Student: A glutamate projects from a helix at this site on a bacterial ATP-binding protein, and a nanobody is modelled against it.

Target: MNGGKISFEFRSSLSELDKLHQNLEELGKSLGMSKKTIFQINLAIEEVLSNIILYGYTDKAEHWIKITIWDQNRTLNIRIEDDGIPFNPVEAKVPDLECSLEERQIGGLGCHIMKSLMDDIVYKRLGNKNVLTMKKTIEDT

Starting nanobody: DVQLQASGGGSVQAGGSLRLSCVASQNIENFYSMGWYRQVPGSQRERVALIFKEFLLYAGSVEGRFTISRDNAKNSIYLQMNNLKPEDSAVYYCRAANKDDYWGQGTQVTVSS

Co-folded model of the target and the binder:
Amino acid sequence: MNGGKISFEFRSSLSELDKLHQNLEELGKSLGMSKKTIFQINLAIEEVLSNIILYGYTDKAEHWIKITIWDQNRTLNIRIEDDGIPFNPVEAKVPDLECSLEERQIGGLGCHIMKSLMDDIVYKRLGNKNVLTMKKTIEDT
Amino acid sequence: DVQLQASGGGSVQAGGSLRLSCVASQNIENFYSMGWYRQVPGSQRERVALIFKEFLLYAGSVEGRFTISRDNAKNSIYLQMNNLKPEDSAVYYCRAANKDDYWGQGTQVTVSS
């Protein structure tokens, strides 16, 4: 059924992001993605992870974030799991395009940008975990 | 410059097996990915199996039937193809990637019913 999944686990620290970006670049090239598509995926993942790392925890304990990636029918699936506070980026900060510029600048442009970059985004809270799944169509090169 | 030499193709009846080999001209540990693609005339190349670092990835159409592996000492990757079907007939190409992308010449696989 599935072609296999790639998993990365890392601490909830901004210092981990550089290694992740390198792995995503290499994976994207291996899957035949364009440079534009790789950049869009990296940007979307960074927005999600930065929010988890900066705002997802109220303590100073070490927490782990898991990213699972798989290719199915020329669609890249990216699942991000964290044990932070409940936060649904699809609903909680959806910008209203008719909102004032002030509201857009303050509240949620990162989530709006992330949603504009991905073909589909689904959020679930399962027990003590946030589970966010994003999908991006792989264009032929 | 990197050279990839694919071999092991041939003709086989449906249900049969073949093992493809791809030998690289340099240390394959220098690549973050290596894999097999196939192409039927008039169609685009499709990814069949991929080694990305420690991960193995397969196309859904070959999962459970094909196994990709590597031997670092021989600078080689392999594709064991079992339970072959006529729709597996194609030219099979090996590929290796680091900063650059390298392709082998290809080896023909023909599966008759």

Numbering is sequential along each chain, with no antibody scheme. How do they meet?

Tutor: All structures and binding outcomes here are computed, not measured. That glutamate, target Glu26, touches binder Tyr32 and Phe52 and forms a salt bridge with binder Lys53. Binder Phe52, Phe55 and Leu57, all in CDR2, gather around Ile6 on a target strand. Each design mutates the reference, meaning the best binder so far.

Student: Does changing Glu54 to Arg, Phe55 to Gln and Asp100 to Asn weaken or strengthen the association?

Tutor: It strengthens it in the prediction, making this the reference. Gln55 still touches target Ile6 and adds hydrogen bonds to target Ser7 and its backbone, which a phenyl ring cannot make. Binder Phe52 also reaches target Phe8. Positions 54 and 100 have no lasting contacts, so Gln55 is a plausible contributor, though it isn't isolated.

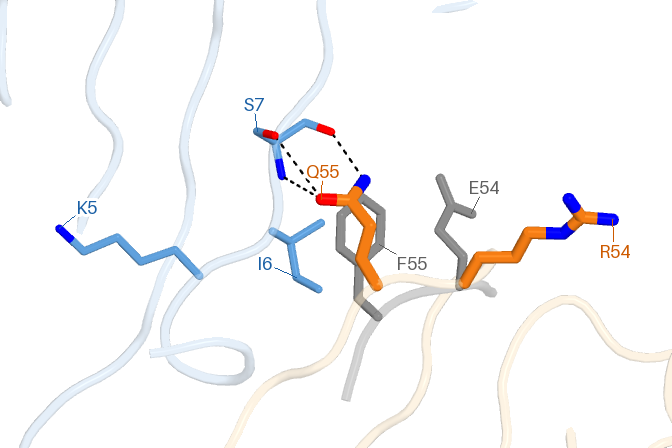
Phe55 to Gln and Glu54 to Arg, old side chains gray and new ones orange, with target Lys5, Ile6 and Ser7 in blue. The close-ups each come from a single predicted structure, whose polar contacts are dashed; the text follows the consensus of the predictions, so the two can differ.

Student: Is binding lost with Gln55 to Tyr, Leu56 to Asp and Ala97 to Val?

Tutor: No, it's predicted to be preserved, and the reference stays. Tyr55 keeps only the backbone bond to target Ser7, and Asp56 gives up a glancing contact. Binder Phe52 leaves target Phe8, and binder Tyr58 leaves target Gly3. Val97, in CDR3, now meets target Lys29, perhaps compensating.

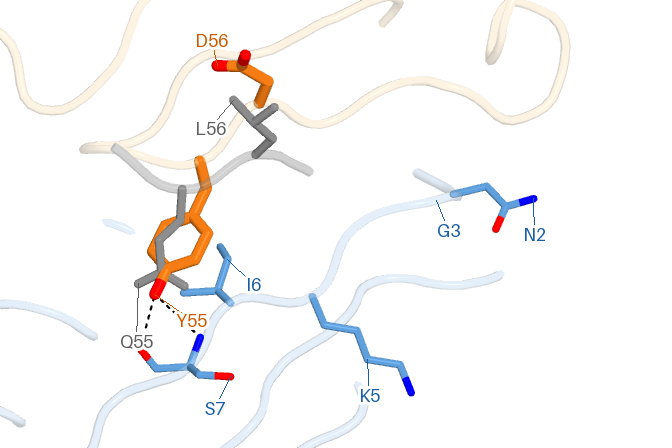
Gln55 to Tyr and Leu56 to Asp, with target Gly3, Ile6 and Ser7.

Student: With Tyr32 to Arg and Gln55 to Tyr, is binding tightened or loosened?

Tutor: Greatly loosened, by the look of the model, which finds no reliable placement. The previous design tolerates Tyr55, so suspicion falls on losing the CDR1 ring against target Glu26.

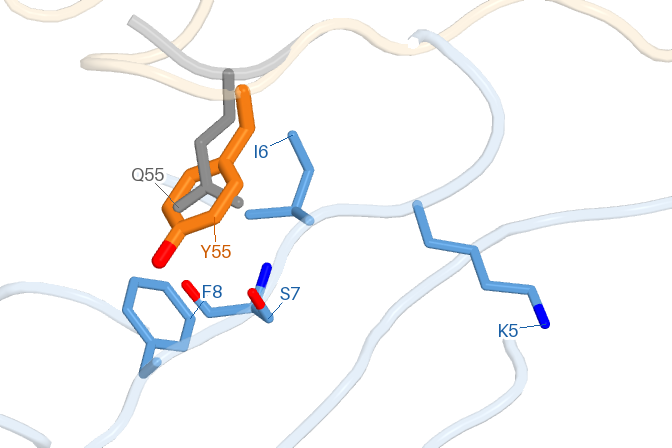
Gln55 to Tyr, overlaid on the reference pose by target Ile6 and Ser7.

Student: How does binding shift, if at all, with Tyr32 to Phe, Phe52 to Tyr and Tyr58 to Val?

Tutor: Predicted binding shifts downward. Phe32 still rests on target Glu26, Val58 keeps the backbone bond to target Gly3, and Tyr52 adds hydrogen bonds to target Asn23 and Glu26. The contacts don't explain the decline.

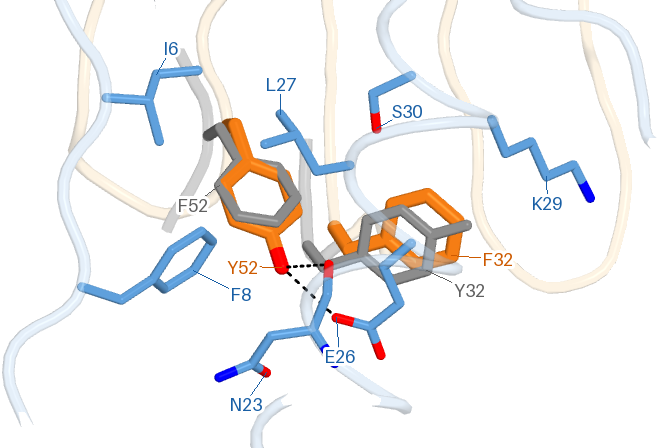
Phe52 to Tyr and Tyr32 to Phe, with target Phe8, Asn23 and Glu26.

Student: Are Lys53 to Glu and Gln55 to Leu likely to strengthen binding?

Tutor: No, they're expected to weaken it greatly, leaving no dependable pose. Glu53 would swap the salt bridge to target Glu26 for repulsion, and leucine's side chain cannot hydrogen-bond to target Ser7. Either could matter.

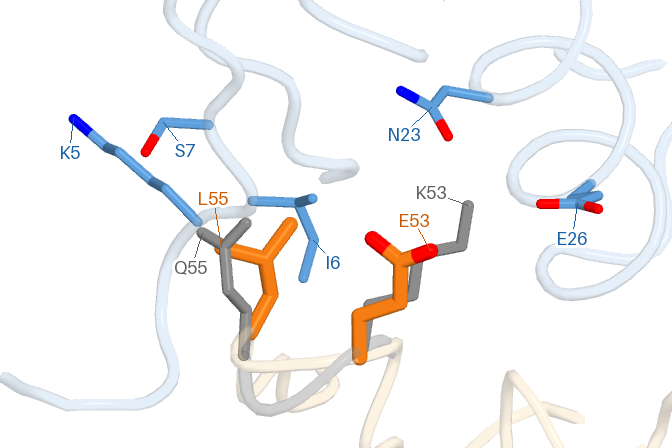
Lys53 to Glu and Gln55 to Leu, overlaid on the reference pose by target Ser7 and Glu26.

Student: Quick check on Glu29 to Ser and Gln55 to Tyr: gain, loss, or wash?

Tutor: A predicted loss. Binder position 29 has no steady contact either way. Tyr55 again lacks the bond to target Ser7's side chain, and the contacts with target Phe8 and Gly3 go, this time without Val97 as a possible offset.

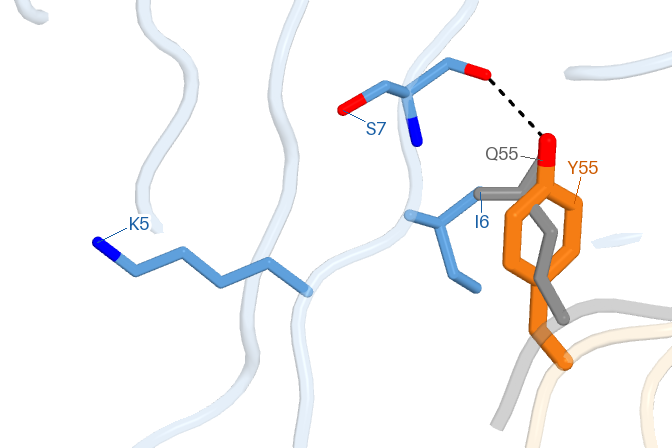
Gln55 to Tyr, with target Lys5, Ile6 and Ser7.

Student: Do Tyr32 to Glu, Leu50 to Ser and Phe52 to Tyr weaken or strengthen the association?

Tutor: They weaken it sharply in the model, with no convincing complex. Glu32 may repel target Glu26, while Ser50 offers less surface than leucine to target Ser30.

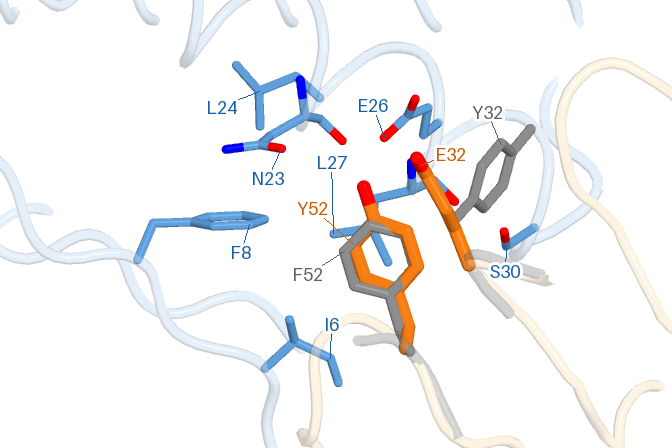
Phe52 to Tyr and Tyr32 to Glu, overlaid on the reference pose by target Glu26 and Leu27.

Student: Is binding lost with Leu50 to Met and Asn98 to Gly?

Tutor: No, a gain is predicted, and both mutations join the reference. Met50 touches target Ser30 as leucine does, and position 98 has no steady partner. Binder Leu57 gains target Lys5, while framework Arg47 lets go of target Leu31. Flexible methionine may fit better, but the contacts leave the cause unclear.

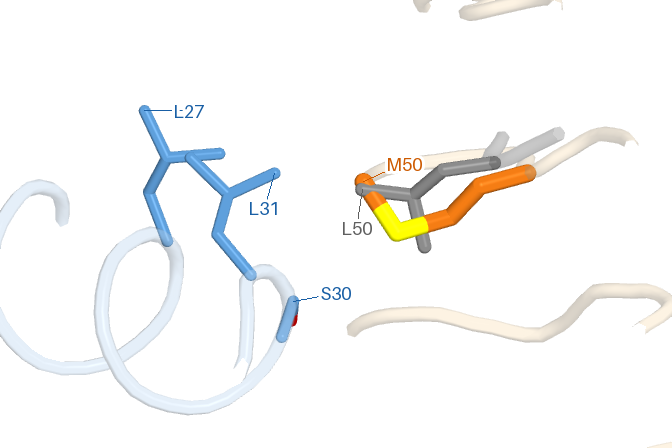
Leu50 to Met, with target Leu27, Ser30 and Leu31.

Student: With Tyr32 to Pro, Ser33 to His and Arg95 to Glu, is binding tightened or loosened?

Tutor: Much loosened, going by the prediction, and the pose is uncertain. In the reference, binder Ser33 hydrogen-bonds to target Ser30, and binder Arg95 to the backbone of target Lys29 and Ser30. Glutamate cannot donate arginine's bonds, and proline may distort CDR1.

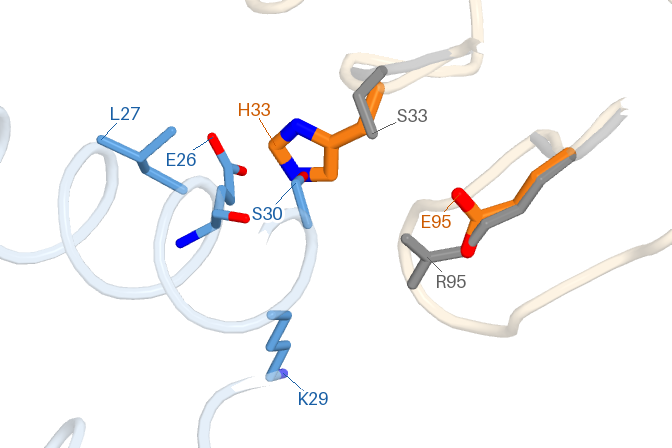
Arg95 to Glu and Ser33 to His, overlaid on the reference pose by target Lys29 and Ser30.

Student: How does binding shift with Ser33 to Ile, Leu57 to Tyr and Arg95 to Leu?

Tutor: Far downward, as computed, without a trustworthy pose. Nonpolar side chains replace those same hydrogen-bonding groups, and tyrosine may crowd leucine's place beside target Gly4 and Ile6.

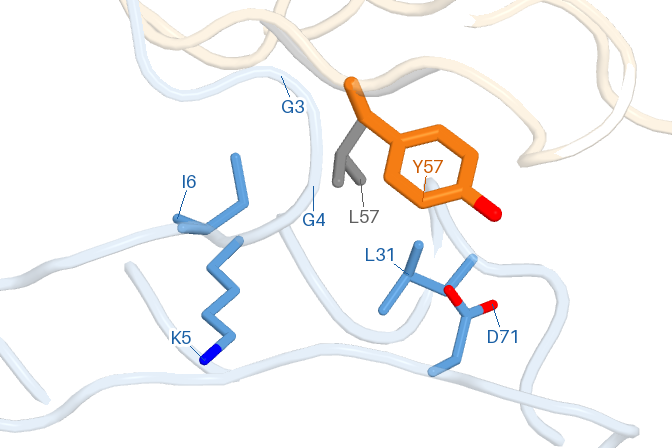
Leu57 to Tyr, overlaid on the reference pose by target Gly4, Lys5 and Ile6.

Student: Are Tyr32 to Lys and Arg95 to Tyr likely to strengthen binding?

Tutor: No, predicted binding is far weaker, with no settled placement. Lysine's charge could suit target Glu26, but apparently cannot make up for losing both the ring and arginine's hold on the target backbone.

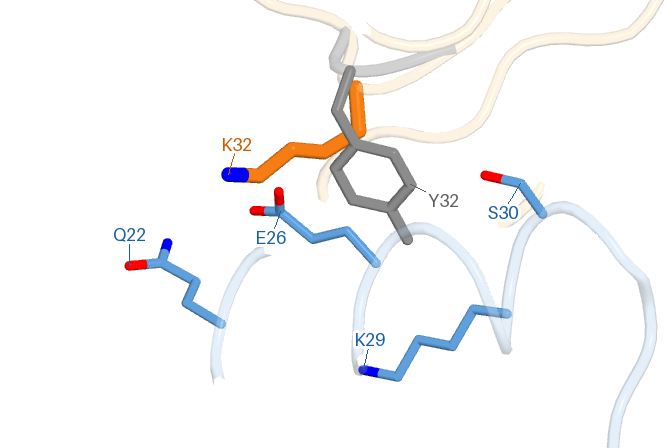
Tyr32 to Lys, overlaid on the reference pose by target Glu26 and Lys29.

Student: Leu57 to Met and Ala97 to Leu: gain, loss, or wash?

Tutor: A predicted gain, and the new reference. Met57 keeps target Gly4 and Ile6, trading Lys5 for Leu31 and Trp70. Leu97 lies against target Lys29 and Ser30, where alanine makes no steady contact. Longer nonpolar reach at either position could explain it.

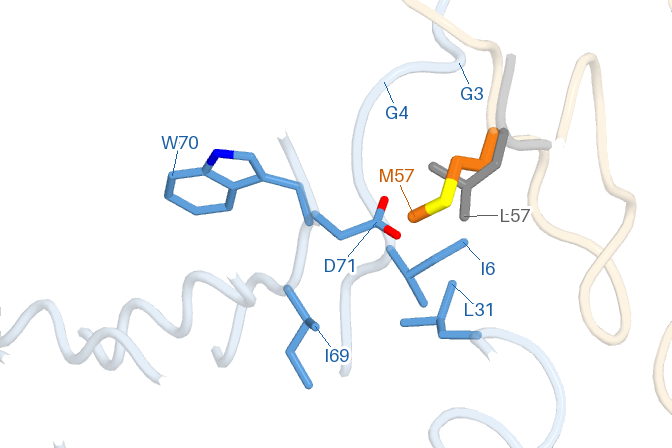
Leu57 to Met, with target Ile6, Leu31 and Trp70.

Student: Do Tyr32 to Leu and Leu97 to Gln weaken or strengthen the association?

Tutor: They greatly weaken the modelled association, despite added contacts elsewhere. Leu32 still meets target Glu26, but Gln97 only grazes target Lys29 and Ser30. Losing that packing, the aromatic ring, or both may be responsible.

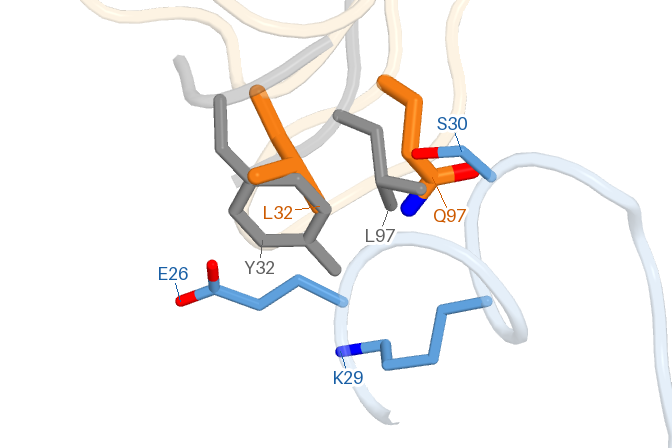
Tyr32 to Leu and Leu97 to Gln, with target Glu26, Lys29 and Ser30.

Student: Is binding lost with Tyr32 to His, Lys53 to Asn and Met57 to Gln?

Tutor: Yes, predicted binding declines steeply, and no clear pose emerges. Asn53 cannot form the salt bridge to target Glu26, and polar Gln57 probably suits target Ile6 and Leu31 poorly.

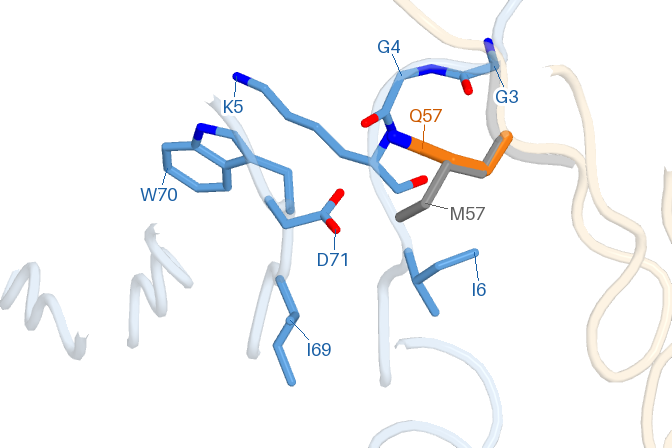
Met57 to Gln, overlaid on the reference pose by target Ile6 and Trp70.

Student: With Met57 to Asn and Tyr58 to His, is binding tightened or loosened?

Tutor: Greatly loosened in the prediction, with the placement unresolved. Tyr58 only brushes the target in this reference, so shortening Met57 to a polar residue seems the likelier cause.

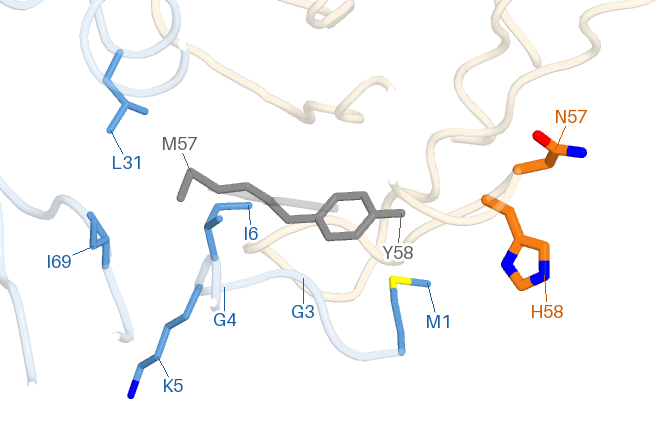
Met57 to Asn and Tyr58 to His, overlaid on the reference pose by target Gly3, Ile6 and Leu31.

Student: How does binding shift with Phe52 to Trp, Lys53 to Arg and Met57 to Leu?

Tutor: Computed binding falls a long way. Trp52 adds contact with target Asn23, but Arg53 loses the hydrogen bond to it while keeping the salt bridge. Leu57 touches only target Gly4. Leucine reaches further in earlier designs, so the bulkier pair may be shifting CDR2.

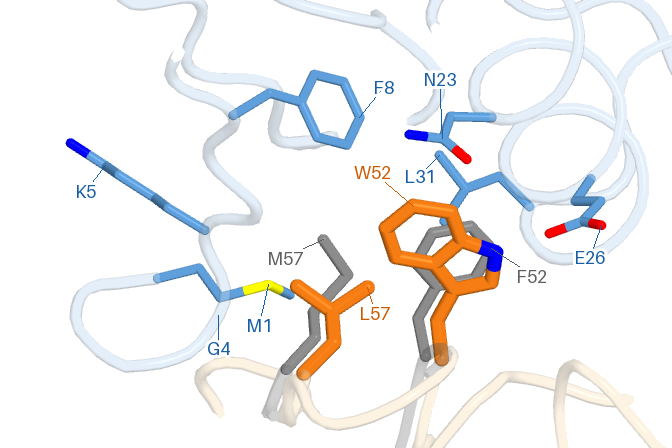
Phe52 to Trp and Met57 to Leu, with target Gly4, Phe8 and Asn23.

Student: Are Met50 to Asn and Phe52 to Tyr likely to strengthen binding?

Tutor: No, it's expected to be far weaker, with no credible pose. Asn50 may forfeit packing against target Ser30, and tyrosine's hydroxyl may be costly to bury.

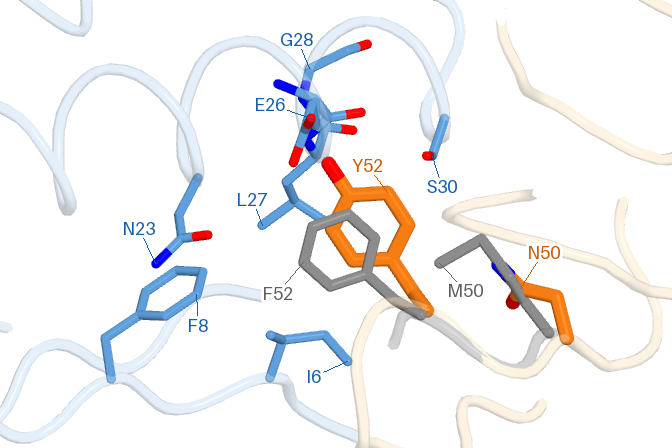
Phe52 to Tyr and Met50 to Asn, overlaid on the reference pose by target Phe8, Leu27 and Ser30.

Student: Which design is best overall?

Tutor: The one carrying Leu50 to Met, Glu54 to Arg, Phe55 to Gln, Leu57 to Met, Ala97 to Leu, Asn98 to Gly and Asp100 to Asn. It is predicted to bind far better than the start, with a confidently modelled interface.

Its sequence: DVQLQASGGGSVQAGGSLRLSCVASQNIENFYSMGWYRQVPGSQRERVAMIFKRQLMYAGSVEGRFTISRDNAKNSIYLQMNNLKPEDSAVYYCRALGKNDYWGQGTQVTVSS

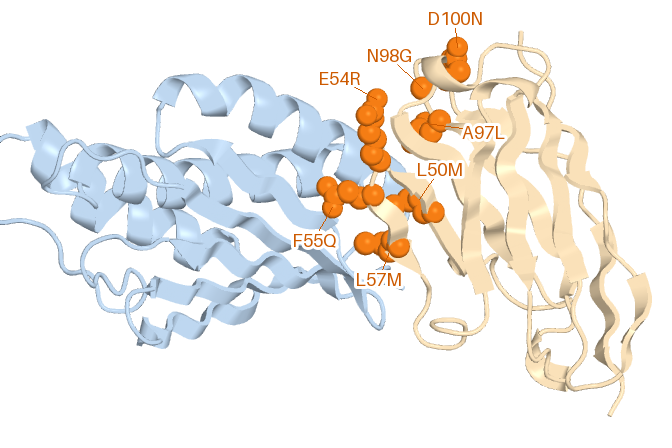
The whole complex, target pale blue and binder pale orange, with mutated side chains as orange spheres.

Student: What does this target want from a binder?

Tutor: Along the target helix, the predictions favor binder Tyr32 and positively charged Lys53 at Glu26. Around target Ser30, they favor hydrogen bonds from binder Ser33 and Arg95, with nonpolar packing from Met50 and Leu97. Binder Phe52 spans helix and strand, Gln55 offers an amide to target Ser7, and long, nonpolar Met57 reaches target Leu31 and Trp70.

They disfavor replacing Tyr32 or Arg95, enlarging Phe52, removing the positive charge at 53, or making binder positions 50, 57 or 97 polar. These mutations all come in combinations, so each preference remains an inference.